# Mutations in a minibinder against RQC P-site tRNA stabilizing factor

The target was the RQC P-site tRNA stabilizing factor from Erysipelotrichaceae.

Target sequence: MRLDKYLKTARILKRREAAKELALQGRITVNGRRAKPGTEVETGDMLVLEFGNRRLTVRILDVKKQVSKAAAALLFEVVEETRIENRRTPGDEGDSGENS

Starting binder sequence: SSEEEEEEAAFEALLREMSRVADRMERLAERFKREGVSEEEMERRLERGFRREFRRLARKYPAEFHPEIYLALRNMHEVMKFFQ

The predicted pose of the binder on its target:
């Protein structure tokens, strides 16, 4: 299944266009490789999404063409959610210990 | 079988309730965001609401509440928070 379709079907993203934009910005990897909107995904694949200052890692448990909202939550497993530091200078904004 | 159909229907009813919970939690998160609640305080309030809804559903559907249901609820909650 296309990555952008999967993200919408699994309800990880609300709109397919948002999934396409995120992938084109280089913010999605599939199994450690930068992915395109049309990248094929399957059961067992590891997806990493970056949005704002956050990173979400999910594992694909199942690939289905159409599911209800609640059933969509059964298509993946959240492996990790972390906060990414600001992309400017490490420890820059709002942190006095930036040289540490 | 008729037993299988009844179990499937009850499970689907639970899934519909979970969707309603997800909608309520999303509206709650949007409200906290508009009120300017800090990210840390918003996360604490959302977690409390999630646990309240989880316990309510577990009591209402004790036979249908398998471990995968908790994981699904947690997944919905984590994805909702990710985009806040």
């Amino acid at each position: 299944m296309r990555l952008d379709k999967y993200l919408k079907t699994a309800r990880i993203l609300k709109r397919r266009e948002a999934a396409k934009e995120l992938a084109l910005q280089g913010r999605i990897t599939v199994n450690g490789r930068r992915a395109k909107p049309g990248t094929e995904v399957e059961t067992g694949d590891m997806l990493v999404l970056e949005f704002g200052n956050r990173r979400l890692t999910v594992r694909i448990l199942d690939v289905k063409k159409q599911v209800s909202k609640a059933a969509a939550a059964l298509l993946f497993e959240v492996v990790e959610e972390t906060r990414i530091e600001n992309r400017r200078t490490p420890g820059d904004e709002g942190d006095s210990g930036e040289n540490s | 079988s008729s037993e299988e159909e009844e179990e499937e229907a009850a499970f689907e009813a639970l899934l519909r309730e979970m969707s309603r919970v997800a909608d309520r939690m999303e509206r709650l998160a949007e409200r906290f965001k508009r009120e300017g609640v800090s990210e840390e305080e918003m996360e604490r309030r959302l977690e409390r609401g999630f646990r309240r809804e989880f316990r309510r559903l577990a009591r209402k559907y004790p036979a249908e509440f398998h471990p995968e249901i908790y994981l699904a609820l947690r997944n919905m909650h984590e994805v909702m928070k990710f985009f806040q």

All structures and binding outcomes described here were predicted computationally, and none was measured in an experiment.

## F82V

The first candidate carried F82V in helix 3 of the binder. The starting design could not be placed reliably on the target, so F82 had no assignable partners. The mutation was predicted to strengthen binding, and this candidate became the current lead. V82 rested against target R54, L56 and E81, which suggested that a compact nonpolar side chain fitted this site better than an aromatic ring.

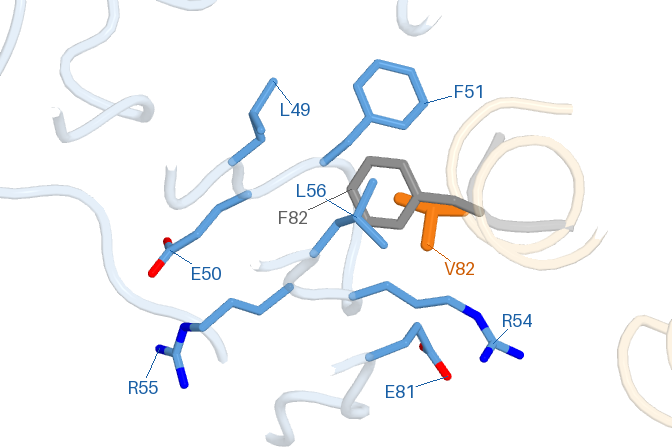
Binder mutation F82V near target R54, L56 and E81, with the old side chain in gray, the new one in orange and target residues in blue. Dashes in these pictures mark polar contacts in a single prediction; the discussion ignores those that don't recur across predictions.

## M18I, D23H, N75V and K81L

This candidate combined M18I and D23H in helix 1 with N75V and K81L in helix 3. Binder M18 had grazed target A70, while D23 and K81 had formed salt bridges with target K69 and E81, respectively. Binder N75 had hydrogen-bonded to the target backbone at A73, F76 and V78.

Predicted affinity was much lower, and the current lead was kept. No reliable binding mode emerged. Valine cannot form side-chain hydrogen bonds, and two charged partners had also been replaced, so the loss of polar interactions was a plausible cause, although no mutation was isolated.

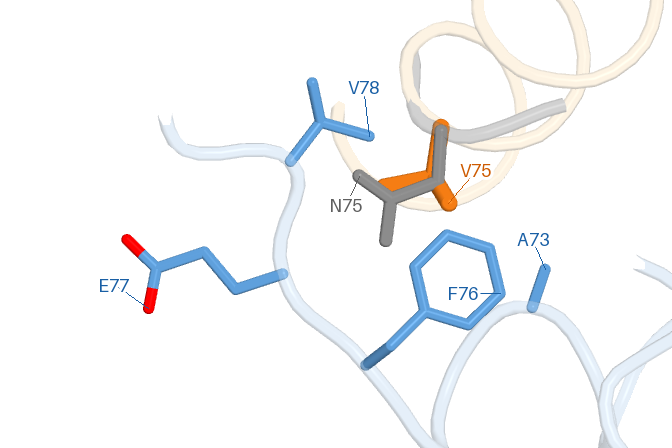
Binder N75V with target A73, F76, E77 and V78.

## A72P

A72P replaced a helix 3 alanine that lay against target A73 and L74. It was expected to reduce affinity sharply and was discarded. The binder no longer had a well-defined position on the target. Proline lacks the backbone NH needed for helical hydrogen bonding and probably distorted this part of the interface.

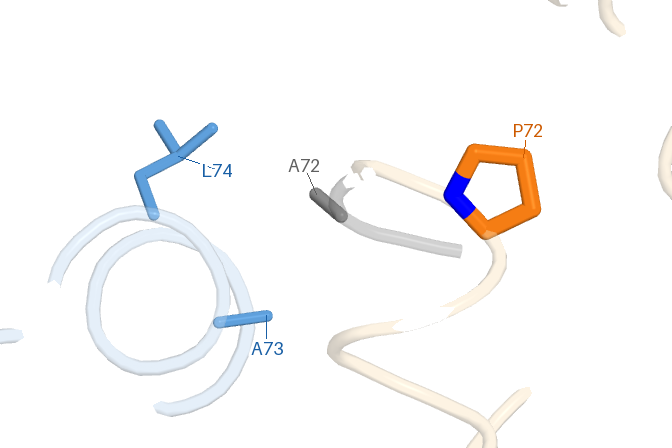
Binder A72P beside target A73 and L74.

## F83I

Near the end of helix 3, F83I altered a residue that contacted target I12, L13, L49 and F51. Predicted affinity fell, leaving the current lead in place. The modelled complex was too uncertain to assign new contacts. The smaller, branched isoleucine may have been unable to span this hydrophobic patch as the ring had.

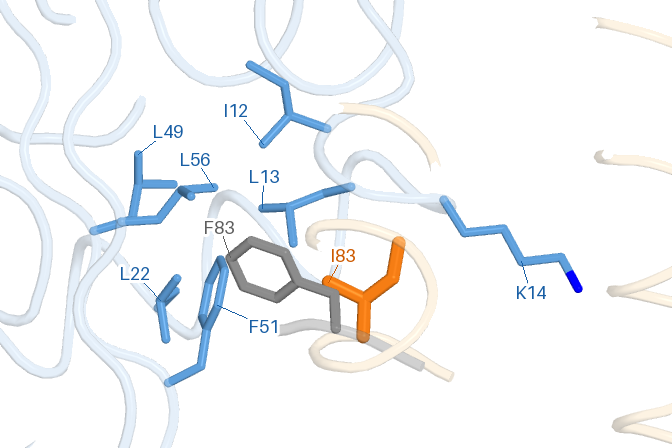
Binder F83I among target I12, L13, L49 and F51.

## V82I

V82I added one carbon to the side chain adjoining target R54, L56 and E81. The mutation was predicted to weaken binding, so valine was retained. As with the original phenylalanine, no dependable arrangement of the complex was found, suggesting little room for anything larger than valine.

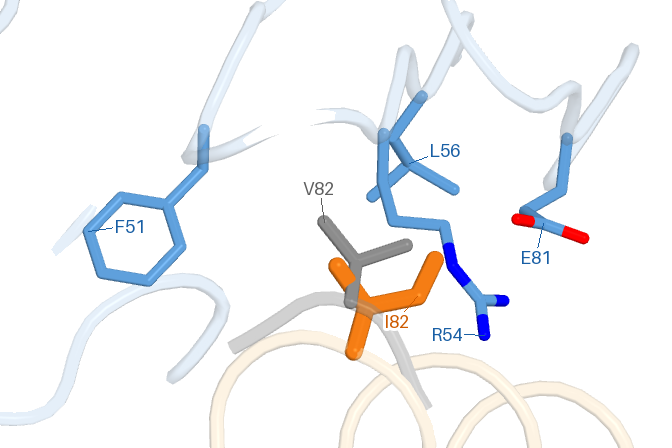
Binder V82I with target F51, R54, L56 and E81.

## A22L and E78K

A22L in helix 1 was paired with E78K in helix 3. Binder A22 had touched target K69, and binder E78 had lain against target V78, close to the negative charge of target E81.

The pair was expected to enhance affinity greatly and was carried forward. Binder L22 still met target K69, while K78 contacted target V78 and E81. Binder M18 gained contact with target A70, and binder L71 with target L74 and E77, although binder A72 eased away from target A73. Relief of charge repulsion and the larger nonpolar surface of leucine could both have contributed.

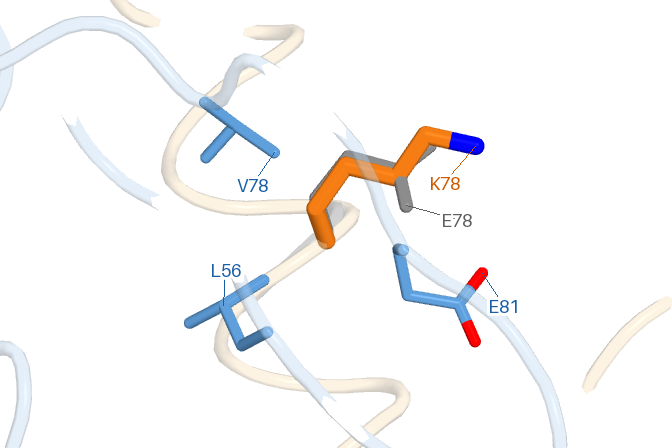
Binder E78K near target L56, V78 and E81.

## S19E and L22W

S19E and L22W both lay in helix 1, where S19 had hydrogen-bonded to the backbone of target A70 and binder L22 had contacted target K69. Binding was predicted to be far weaker, and neither mutation was kept.

E19 touched target A70 without the hydrogen bond, and W22 stayed against target K69. Binder L71, K78 and F83 lost contact with target L74, E81 and L49, respectively. The missing bond, the bulk of tryptophan or both may have shifted the binder enough to loosen helix 3.

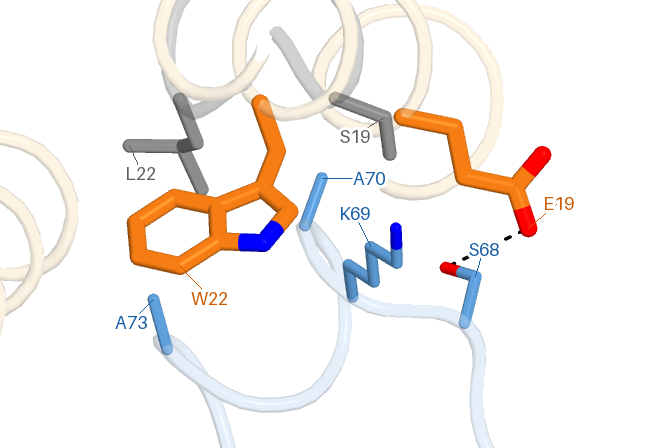
Binder S19E and L22W with target S68, K69, A70 and A73.

## E43D, E68A, L73F and R74H

E43D in helix 2 accompanied E68A, L73F and R74H in helix 3. Binder E43 had formed a salt bridge with target R54, E68 had touched target L74, and R74 had hydrogen-bonded to the backbone of target V78. Binder L73 had made no consistent contact with the target.

Predicted affinity was higher, and the candidate became the current lead. A68 and H74 preserved the earlier interactions, D43 and F73 had no regular target partner, and binder A72 drew back from target L74. These contacts did not explain the gain, and no single mutation could be credited.

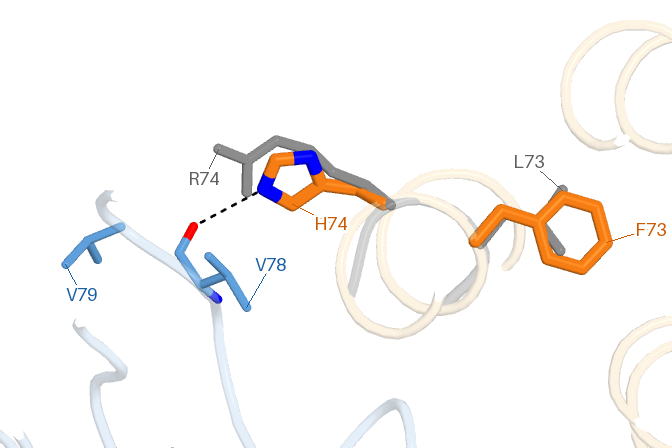
Binder R74H and L73F with target V78 and V79.

## F11L, A68N, L71N and F83A

This candidate carried F11L in helix 1 and A68N, L71N and F83A in helix 3. Binder A68 and L71 had contacted target L74, which F11 only brushed, and L71 had also reached target E77. F83 had covered target I12, L13, L49 and F51.

The set was predicted to weaken binding markedly and was dropped. N68 still met target L74, but N71 scarcely reached it, and L11 and A83 made no lasting contact. Binder H74 lost its hydrogen bond. Small gains elsewhere apparently could not offset the loss of hydrophobic surface, in keeping with F83I.

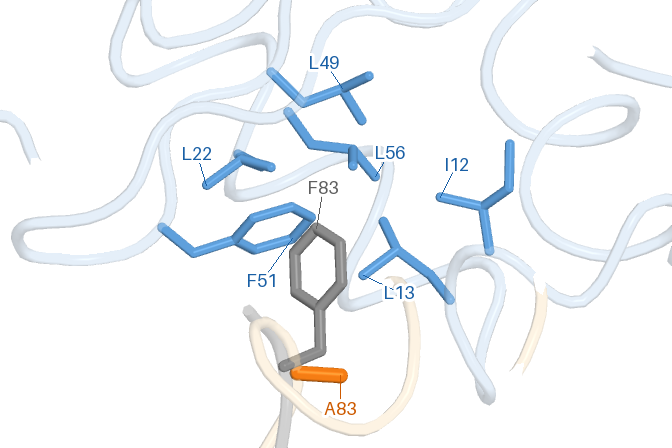
Binder F83A with target I12, L13, L49 and F51.

## L71Y and Q84W

L71Y changed the helix 3 leucine adjoining target L74 and E77, and Q84W changed the terminal residue, which had lightly touched target K14. Predicted affinity dropped steeply, so the current lead stood.

Y71 only skimmed target A73 and L74. Binder A68 lost contact with target L74, and binder H74 lost its bond to target V78. W84 settled against target K14 and binder K78 gained a salt bridge to target E81, but these did not compensate. Tyrosine may have displaced its stretch of helix, although the tryptophan could not be excluded as a cause.

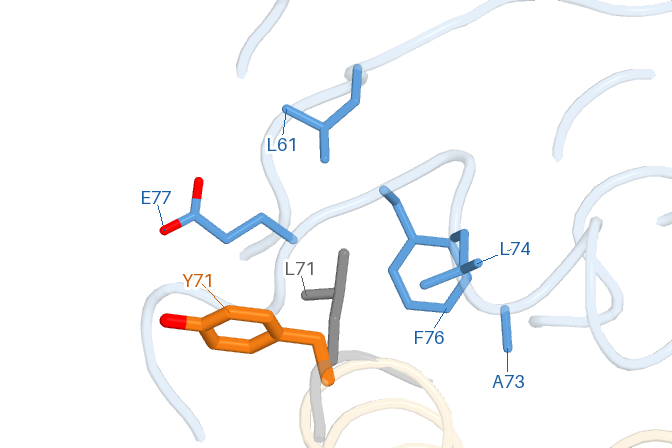
Binder L71Y near target A73, L74, F76 and E77.

## N75R

N75R replaced the helix 3 asparagine that bonded to the backbone of target A73, F76 and V78. This single mutation was expected to reduce affinity greatly and was rejected. The binder could not be positioned with any certainty. Together with the earlier candidate containing N75V, this suggested that the site required the short reach and hydrogen-bonding geometry of asparagine.

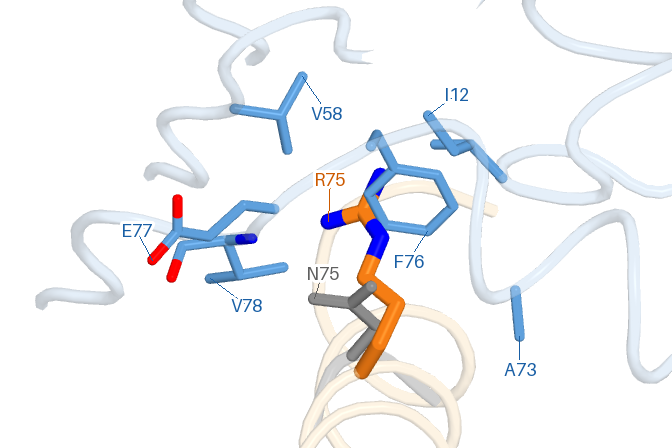
Binder N75R alongside target A73, F76 and V78.

## M18I, A68S, A72M and K78L

M18I in helix 1 was combined with A68S, A72M and K78L in helix 3. Binder M18 had contacted target A70, A68 target L74, and K78 target V78 and E81. Binder A72 had only grazed target A70, A73 and L74.

Predicted affinity was essentially unchanged, and the current lead was retained. I18 and L78 kept the same partners, M72 engaged target A73 and L74, and S68 made only slight contact. Binder D43 gained a salt bridge to target R54, but the S19 hydrogen bond was lost, as were salt bridges from binder E26 to target K69 and from binder E30 to target K14. Gains and losses may have cancelled. The tolerance of leucine hinted that binder position 78 did not need a positive charge.

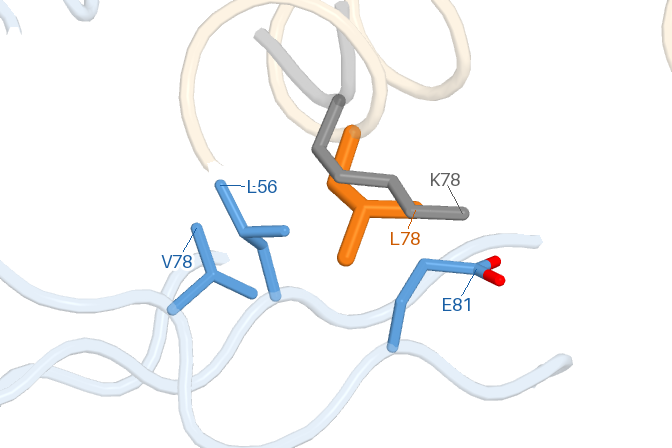
Binder K78L beside target L56, V78 and E81.

## S19T

S19T added a methyl group to the helix 1 serine bonded to the backbone of target A70. Binding was predicted to stay about the same, and serine was kept. T19 preserved the bond and also touched target K69, consistent with the shared hydroxyl being the useful feature.

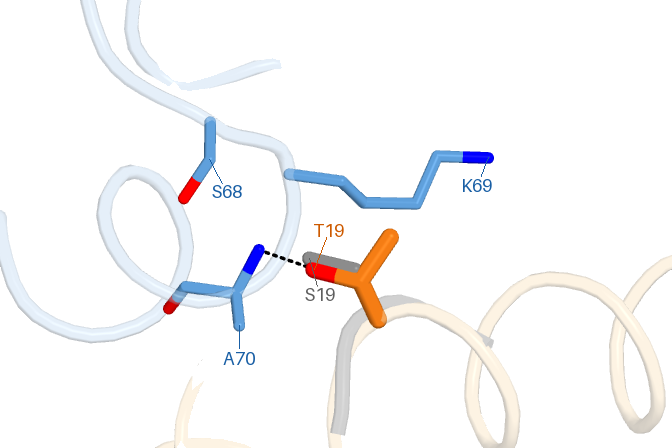
Binder S19T with target S68, K69 and A70.

## A68W and V82D

A68W and V82D altered helix 3, where A68 had met target L74 and V82 had met target R54, L56 and E81. The candidate had much lower predicted affinity and was set aside.

W68 remained against target L74. D82 formed a salt bridge with target R54 but lost target L56 and sat near the like charge of target E81, while binder F83 lost target I12. A carboxylate probably suited this partly nonpolar site poorly, though its effect was not separated from that of A68W.

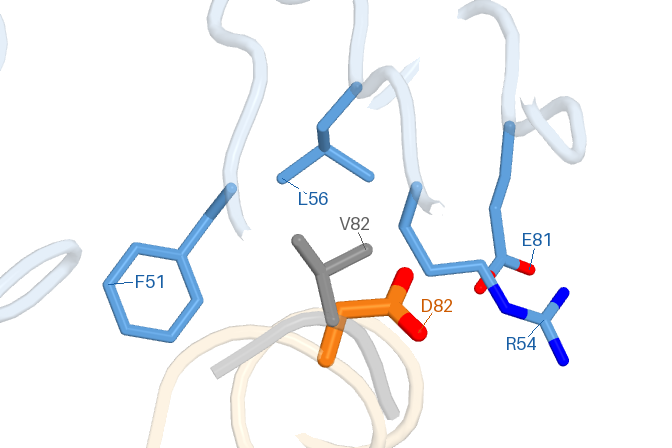
Binder V82D near target F51, R54, L56 and E81.

## D23Q, E26G, E40Q and K81G

D23Q and E26G in helix 1 were joined by E40Q in helix 2 and K81G in helix 3. Salt bridges had linked binder D23 to target K69, binder E26 to target K14 and K69, and binder K81 to target E81. Binder E40 had lacked a consistent target partner.

These mutations were predicted to weaken binding severely and were not adopted. No trustworthy complex was obtained. Removing the charge pairs was a likely cause, and the glycines may also have destabilized their helices.

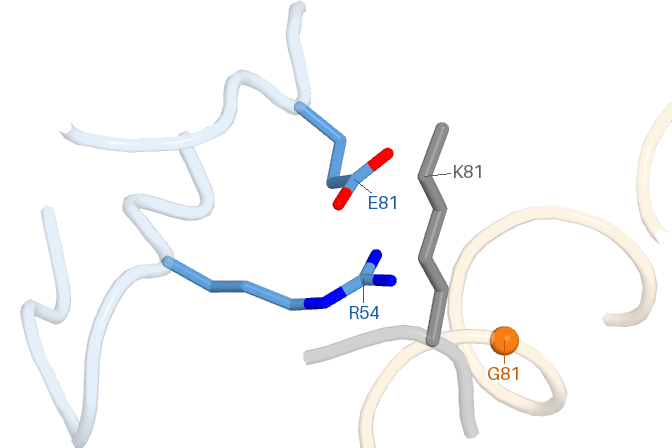
Binder K81G with target R54 and E81.

## Q84N

Q84N shortened the binder's terminal side chain, which had just reached target K14. Predicted affinity showed little change, and the current lead remained. N84 made no persistent contact, suggesting that the glutamine had contributed little.

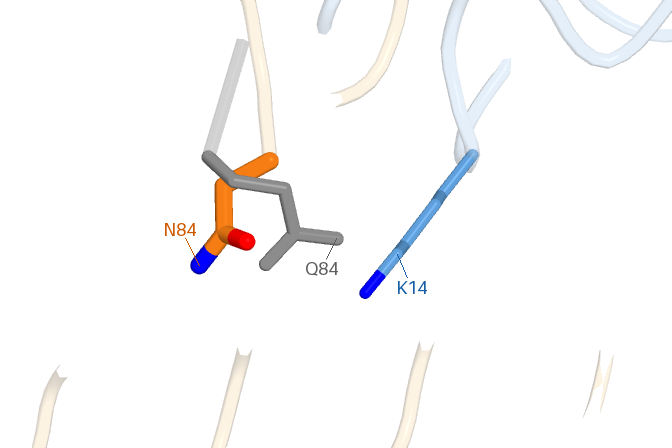
Binder Q84N near target K14.

## Final design and target preferences

The best design was the candidate that added E43D, E68A, L73F and R74H to the earlier F82V, A22L and E78K. Its predicted affinity was far higher than that of the starting design, and its interface was modelled with confidence.

Final binder sequence: SSEEEEEEAAFEALLREMSRVLDRMERLAERFKREGVSEEEMDRRLERGFRREFRRLARKYPAEFHPAIYLAFHNMHKVMKVFQ

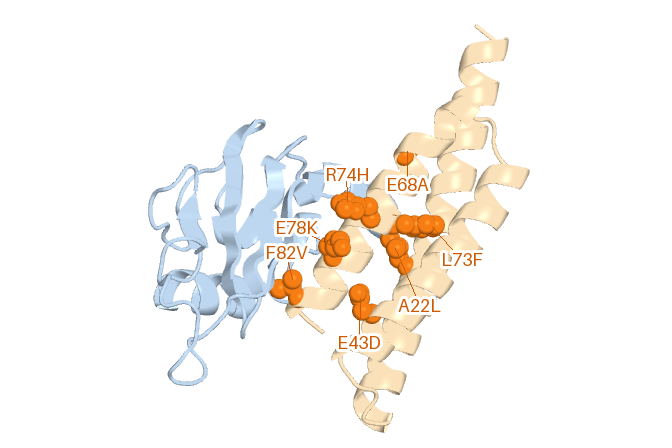
The final complex, with the target in pale blue, the binder in pale orange and side chains that differ from the start as orange spheres.

The predictions favored an interface carried mainly by binder helix 3. The clearest preferences, supported by single mutations, were asparagine at 75 to bond with the target backbone, a compact valine at 82 beside target L56, and phenylalanine at 83 over target I12, L13, L49 and F51. Combined mutations gave less direct support for leucine at 71 and a nonacidic residue at 78. They also favored a small hydroxyl side chain at binder position 19, and complementary charges, with binder D23 and E26 facing target lysines and binder K81 facing target E81.

The predictions disfavored proline within helix 3, replacement of N75 or F83, and larger side chains at 82. Candidates that placed aspartate at 82, put an aromatic ring at 22 or 71, or traded salt bridges for glycine also had much lower predicted affinity, although each carried other mutations as well.